Q: The target is a winged helix DNA-binding domain-containing protein from a Candidatus Aenigmatarchaeota archaeon: MEAWPGFDRVVHEPVKFLILESLYTQEMSFSNLLHSLQKSMKNLSSGNLAGHLRYLERAGYINSRRWFEGRKPSVRYTISELGKRKFEEYVSGRSLDLKNRFA

The starting nanobody, numbered sequentially, is: DVQLVESGGGLVQPGGSLRLSCAASESLFRIYDMAWYRQGPGEQRELVAVIDNEGEQEYADSVKGRFTISRDNAKNMVYLLMSNLRPEDTAVYYCNRLFLGPWGQGTQVTVSS

Co-folded model of the target and the binder:
């Protein structure tokens, strides 16, 4: 697939796309993300998801909050402003080039 | 988790009309640009009409003035009203988010005298 003005290779990756879509309007725990994504990708492992989340966090597309509930570690993920902007640009043809799609 | 179900196709005479429907199971339907594509026999799938997330529409030259795309964000529906149909419009019609997959089964439109 040729790139379009909002194309972003990070968002294009299927698992990363689903993570960003899930976090677009809500923060989520690791387990909620895994459960949600497994509805579409039944074979998605927790290790694979964790790798994608680390990548997205390092790249600045998502943030995490970490704390302990007693001795139990907890984490929540949120989409960052950069991640939200990149996702929106990827999925919307509102860019100035929409009219050229038919050329 | 994305499912797209196209419907409303059929056999119609030249000059006739059809209204295609697309039911989407997208959780964020409102933010996506939506499109209709078609694939004729032995041809590649081609973009026919686009409606962006703000309701602005664009059309392929071959259908401009004859086809109207619309959307209902409350129902997660996209429509294609096809008027003054020609044999050249015969194809399997698909709806999707613009530039994204996966694809539904499509709906067959056959225009024959």
């Amino acid at each position: 697939m040729e790139a379009w003005p909002g194309f972003d290779r990070v968002v294009h990756e299927p698992v990363k796309f689903l993570i960003l879509e899930s976090l677009y309007t809500q923060e989520m725990s690791f387990s909620n993300l895994l459960h949600s994504l497994q509805k579409s990708m039944k074979n998605l492992s927790s290790g694979n998801l964790a790798g994608h989340l680390r990548y997205l966090e390092r790249a600045g597309y998502i943030n995490s909050r970490r704390w302990f509930e007693g001795r139990k570690p907890s984490v929540r993920y949120t989409i960052s402003e950069l991640g939200k902007r990149k996702f929106e640009e990827y999925v919307s043809g509102r860019s100035l080039d929409l009219k050229n799609r038919f050329a | 988790d994305v499912q797209l179900v196209e419907s409303g196709g059929g056999l119609v005479q030249p000059g006739g009309s059809l209204r295609l429907s697309c039911a989407a199971s997208e959780s964020l339907f409102r933010i996506y640009d939506m499109a209709w594509y078609r694939q004729g026999p032995g041809e590649q799938r081609e973009l026919v009409a686009v409606i962006d997330n703000e309701g602005e529409q664009e059309y392929a030259d071959s259908v401009k003035g004859r086809f109207t795309i619309s959307r209902d964000n409350a129902k997660n529906m996209v429509y294609l009203l096809m008027s003054n149909l020609r044999p050249e419009d015969t194809a399997v019609y698909y709806c999707n988010r613009l530039f994204l997959g996966p694809w539904g089964q499509g709906t067959q439109v056959t225009v024959s005298s």

Every structure and effect here comes from computational prediction rather than measurement.

Which way does affinity move with L100F, in the binder's CDR3?

A: Nowhere much, by prediction. The nanobody finds no reliable placement with either side chain, so the parent sequence stays.

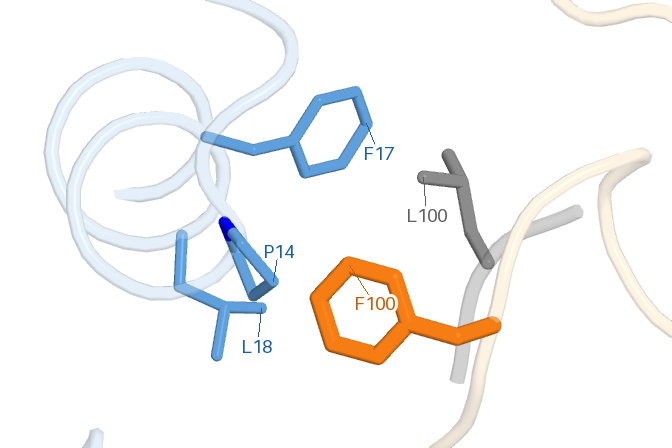
L100F near target Pro14, Phe17 and Leu18, with the old binder laid onto the new pose, the old side chain gray, the new one orange and the target blue. In every panel, a dashed line is a polar contact in that particular model; a bond that most other predictions lack is treated as absent in the text.

Q: Does Y32K, in CDR1, bind more tightly or more loosely than the parent sequence?

A: More loosely, as modelled, and it is dropped. A positive charge replaces an aromatic ring, but both placements are too uncertain to explain the loss.

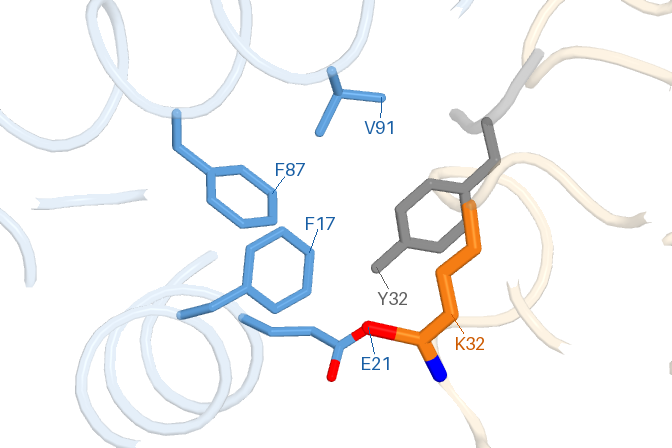
Y32K with target Phe17, Glu21, Phe87 and Val91.

Q: Does D33L, next door, improve the fit?

A: Yes, predicted binding improves, and this becomes the parent sequence. The nanobody now settles into place, with Leu33 against target Gly93 and a backbone hydrogen bond to target Val91. That bond needs no particular side chain, so the benefit may come from trading a charge for a hydrophobic group.

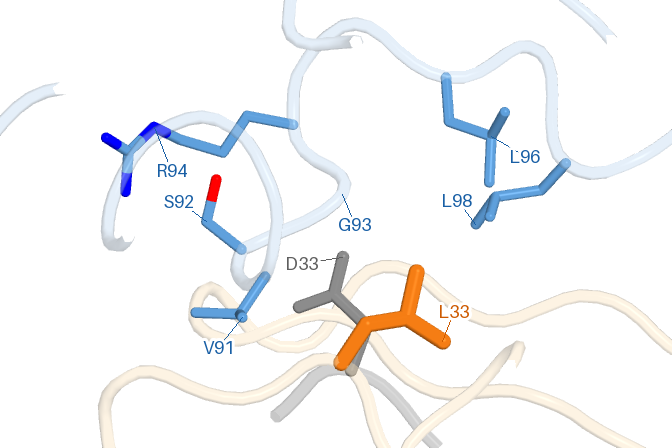
D33L with target Val91, Gly93 and Leu98.

Q: How does E54H, in CDR2, compare?

A: It is predicted to do far worse and is discarded. Glu54 lies against target Arg94, whereas with histidine the whole placement becomes uncertain. An acid plausibly suits that positive neighbor better.

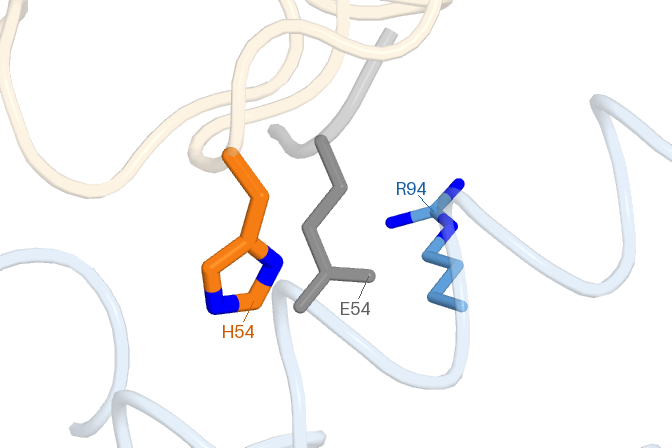
E54H with target Arg94.

Q: Where does affinity go with E58D in CDR2 plus F99D and L100F in CDR3?

A: Upward, by prediction, and all three are carried forward. Asp58 keeps contact with target Phe102 but gives up target Leu98 and Lys99. Asp99 trades phenylalanine's contacts with target Trp4, Leu96 and Arg101 for salt bridges to Arg94 and Arg101. Phe100 covers target Pro14, Phe17 and Leu18, where leucine reached only Phe17.

The nanobody also shifts, and Leu33 exchanges its backbone bond for contacts with target Ser95 and Leu98. Charge pairing and broader hydrophobic coverage could both help, but no single swap can take the credit.

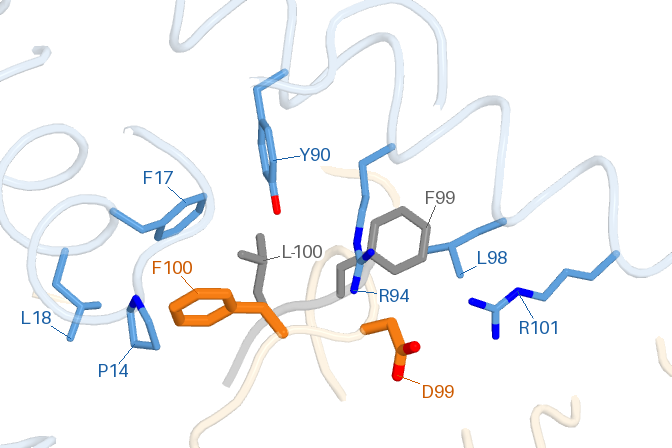
F99D and L100F with target Pro14, Phe17, Leu18, Arg94 and Arg101.

Q: Is binding tighter or looser with L33M?

A: Much looser, as computed, so leucine stays. Leu33 rests against target Ser95, Leu98 and Lys99. Methionine misses Lys99, and CDR3 loses contacts too, including that of Phe100 with target Leu18. Being hydrophobic is apparently not enough here, and leucine's branched shape may matter.

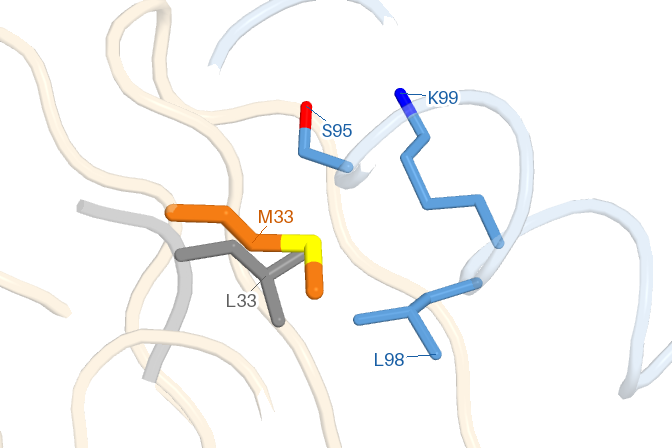
L33M with target Ser95, Leu98 and Lys99.

Q: Does D99V make the surfaces more complementary?

A: No, predicted binding worsens sharply, and the swap is rejected. Valine touches target Tyr90 but cannot replace the salt bridges to Arg94 and Arg101. The nanobody shifts, and its Asp52 loses a salt bridge to target Lys99. This suggests Asp99 helps hold the arrangement.

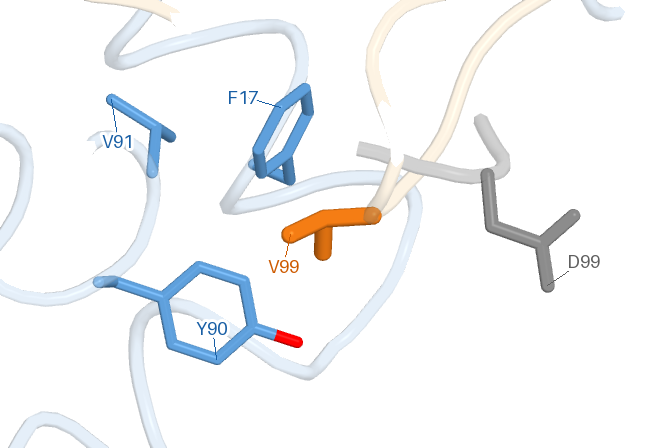
D99V with target Phe17, Tyr90 and Val91, the old binder laid onto the new pose.

Q: How does L33Y fare against the parent sequence?

A: It is expected to fall far short and is left behind. Tyrosine keeps target Ser95 and Lys99 but loses Leu98. Binder Asp52 also parts from target Lys99, and Phe100 from target Leu18. The ring may be too bulky to sit as leucine does.

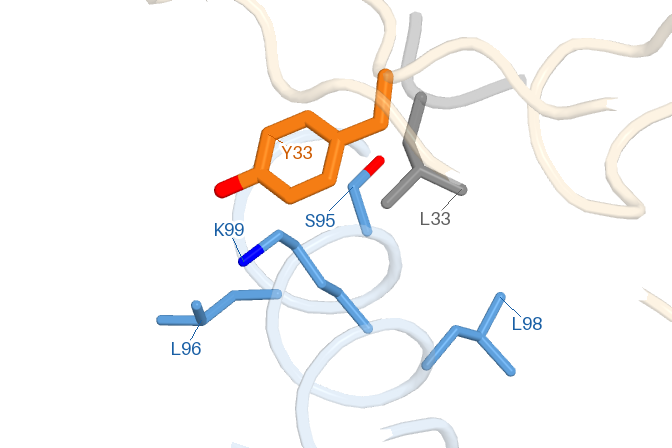
L33Y with target Ser95, Leu98 and Lys99.

Q: Which way does F100Y move affinity?

A: It stays about level in the prediction, so phenylalanine remains. Tyrosine holds on to target Phe17 while losing Pro14 and Leu18. The added hydroxyl seems tolerated, though the contacts don't show why those losses cost so little.

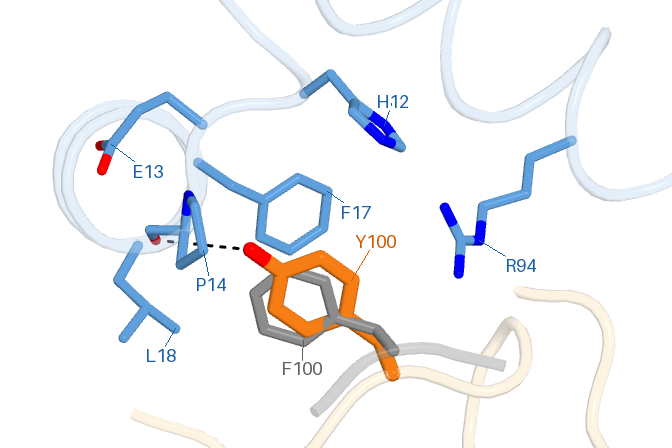
F100Y with target Pro14, Phe17 and Leu18.

Q: Does Y32F tighten or loosen binding?

A: It loosens modelled binding greatly and is dropped. Tyr32 touches target Val91 and Glu21 and hydrogen-bonds to the latter, while phenylalanine keeps only Val91. The binder's Leu98 also loses target Phe17 and Val91. Since only a hydroxyl is removed, its bond to Glu21 looks like an anchor.

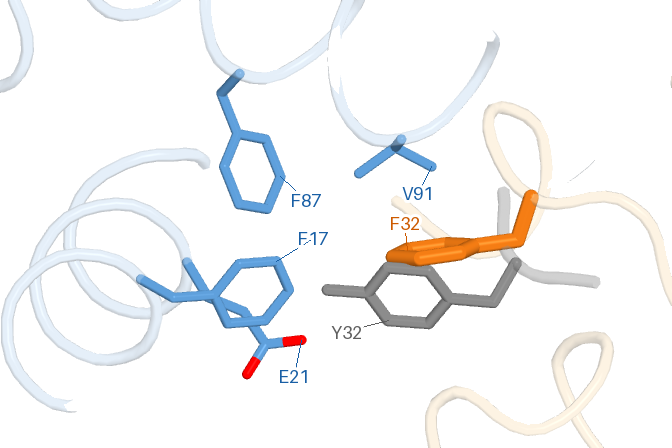
Y32F with target Phe17, Glu21 and Val91.

Q: Does I31Y, also in CDR1, improve the fit?

A: No, predicted binding is about unchanged, and the parent sequence stands. Ile31 only grazes target Phe87 and Val91, and tyrosine finds no lasting contact. Binder Leu28 loses target Glu21, at little apparent cost.

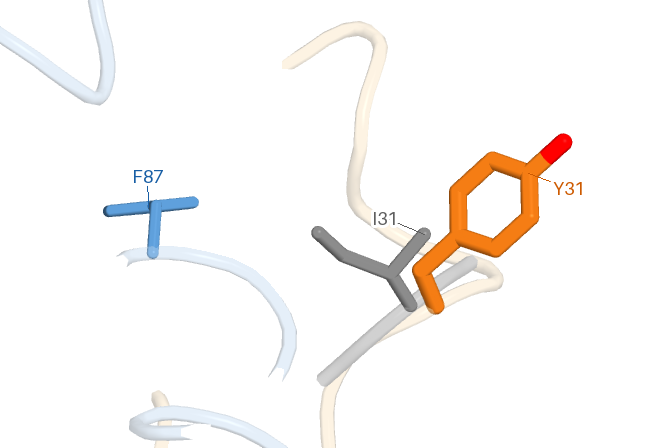
I31Y with target Phe87.

Q: What is the verdict on Y32I?

A: It is predicted to underperform, so tyrosine stays. Isoleucine retains target Val91 but cannot hydrogen-bond to Glu21, and the binder's Leu98 loses a backbone bond to target Arg94. New contacts elsewhere, such as Ile31 with target Tyr24, apparently don't compensate.

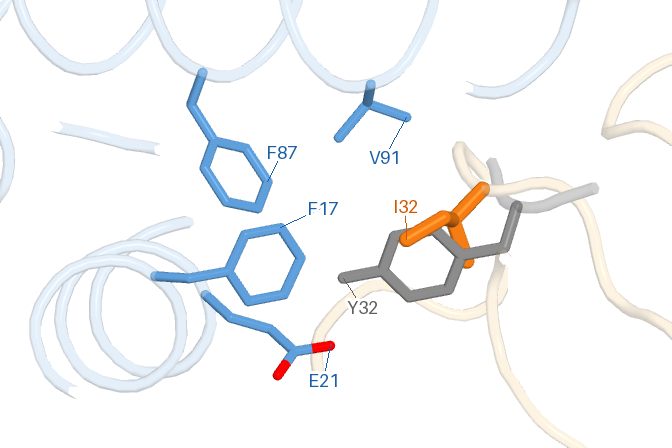
Y32I with target Glu21 and Val91.

Q: Where does affinity go with R97M, in CDR3?

A: Downward, as computed, and arginine is retained. Arg97 forms a salt bridge with target Glu21, which neutral methionine merely brushes. Binder Leu28 loses that glutamate too. Glu21 seems to want a positive partner as well as the tyrosine hydroxyl.

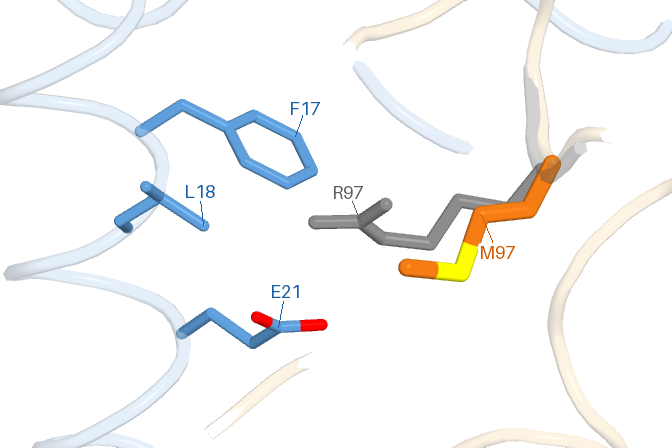
R97M with target Phe17, Leu18 and Glu21.

Q: Do S27G and Y32E in CDR1, with Y59S in CDR2, give tighter or looser binding?

A: Far looser, by prediction, and none is kept. The nanobody no longer has a dependable placement. In the parent sequence, Ser27 and Tyr59 only skim target Thr25 and Phe102, respectively, while Tyr32 bonds to target Glu21. Putting an acid beside that glutamate is a plausible cause, but the swaps' effects cannot be separated.

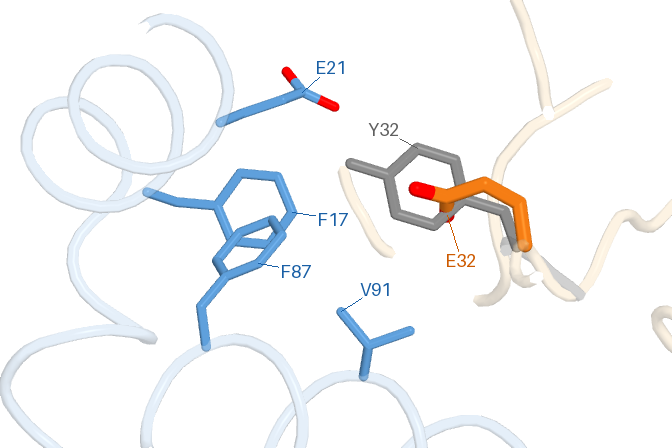
Y32E with target Phe17, Glu21 and Val91, the variant laid onto the earlier design's pose.

Q: Does E56S, in CDR2, improve complementarity?

A: Yes, predicted binding improves, making this the parent sequence. Glu56 hardly reaches target Lys99, whereas serine hydrogen-bonds to it. A short, well-placed polar group seems more useful here than an opposite charge that fails to pair.

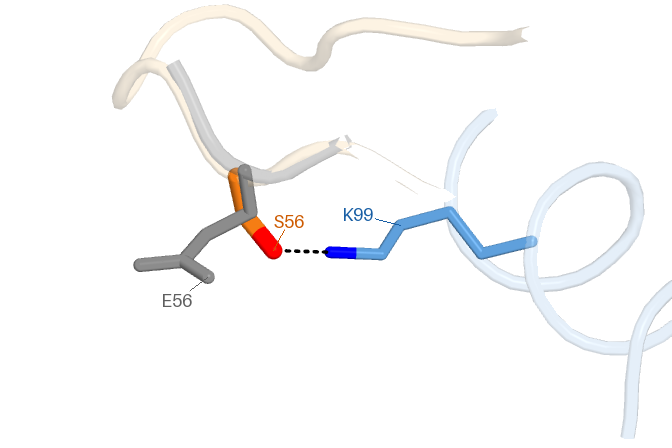
E56S with target Lys99.

Q: How does F29L, in CDR1, measure up?

A: It is predicted to outperform the parent sequence and takes its place. Neither side chain makes lasting contact with the target. Elsewhere, binder Asp1 exchanges a salt bridge with target Lys39 for a hydrogen bond to Ser40. The contacts don't clearly explain the gain, which may be indirect, through loop shape.

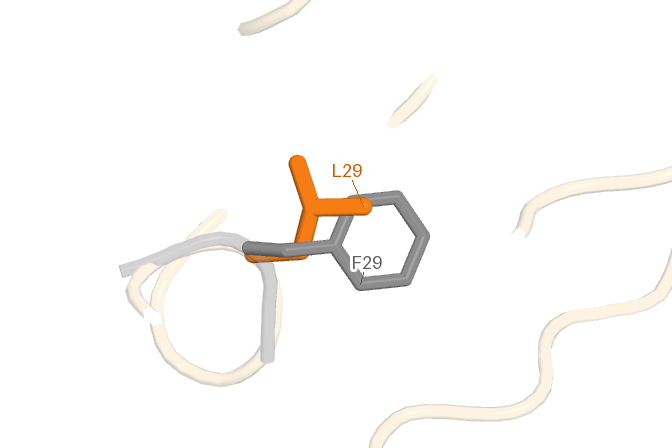
F29L, with no target residue close enough to be drawn.

Q: Which way does affinity move with L28I, I31Q and Y32W together in CDR1?

A: Steeply downward, as modelled, so the design is discarded. Leu28 lies against target Glu21 and Tyr24, but isoleucine only brushes Glu21. Ile31 now rests on target Tyr24 and Phe87, but glutamine just grazes Tyr24. Trp32 touches target Glu21, Phe87 and Val91, yet lacks tyrosine's hydrogen bond and its contact with Phe17. Any of these losses could contribute.

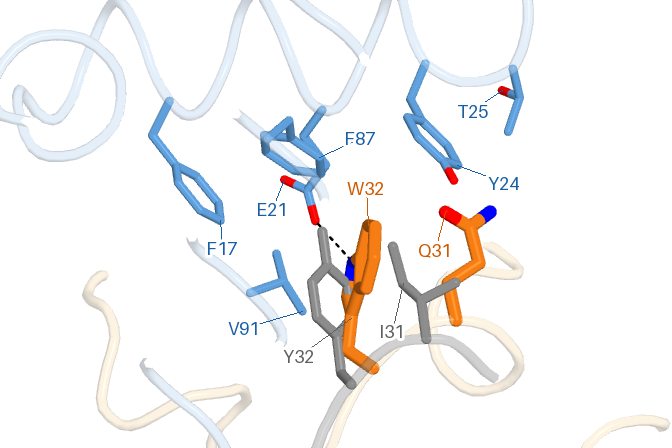
Y32W and I31Q with target Phe17, Glu21, Tyr24, Phe87 and Val91.

Q: Is Q57T, in CDR2, tighter or looser?

A: Neither; it is expected to bind about as well, and glutamine stays. Neither residue engages the target consistently, which fits the lack of effect.

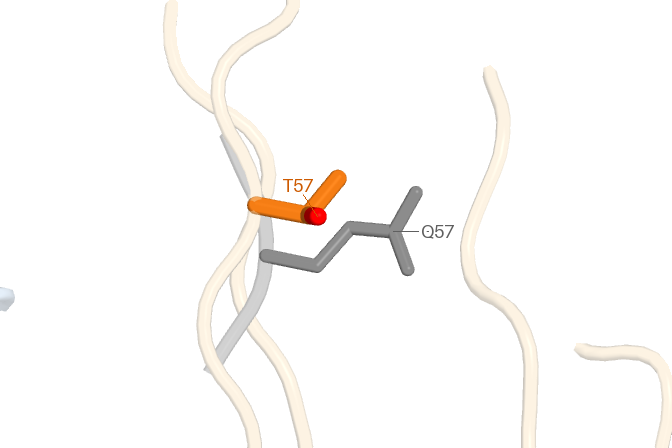
Q57T, with no target residue near enough to be drawn.

Q: Does L33N improve the fit?

A: No, predicted binding is much worse, and leucine is kept. Asparagine touches target Ser95 but loses Leu98 and Lys99, and binder Asp58 loses its salt bridge to that lysine. A small polar group probably cannot fill the space against this helix. With methionine and tyrosine also faring badly, both shape and hydrophobicity seem to count.

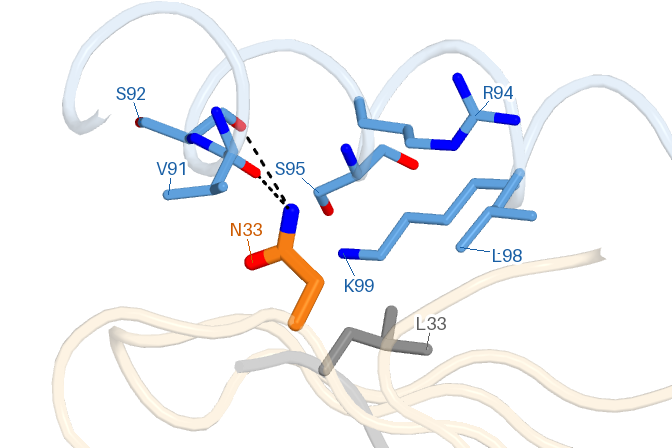
L33N with target Ser95, Leu98 and Lys99.

Q: Which design is best overall?

A: The one carrying F29L, D33L, E56S, E58D, F99D and L100F. It is predicted to bind far better than the start, with a confidently modelled interface. Its sequence is: DVQLVESGGGLVQPGGSLRLSCAASESLLRIYLMAWYRQGPGEQRELVAVIDNEGSQDYADSVKGRFTISRDNAKNMVYLLMSNLRPEDTAVYYCNRLDFGPWGQGTQVTVSS

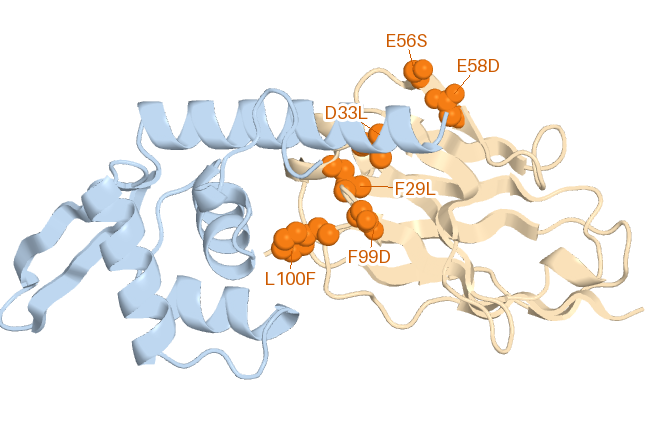
The final complex, with the target pale blue, the binder pale orange and the side chains that differ from the start as orange spheres.

Q: What does this target want from a binder?

A: The predictions favor two partners for target Glu21: a hydrogen-bonding tyrosine at binder position 32 and a positive arginine at 97. They favor leucine at 33, against target Ser95, Leu98 and Lys99. Polar CDR2 residues surround that lysine, with salt bridges from Asp52 and Asp58 and a hydrogen bond from Ser56.

In CDR3, aspartate is favored over valine at 99, near target Arg94, although the final model shows a backbone hydrogen bond there rather than the earlier salt bridges. The binder's Leu98 and Phe100 cover hydrophobic surface around target Phe17, and tyrosine serves about as well at 100. Leucine is favored over phenylalanine at 29, for unclear reasons, while 31 and 57 tolerate the single swaps tried.

The predictions argue against replacing Tyr32, putting methionine, tyrosine or asparagine at 33, and removing the charge at 54, 97 or 99.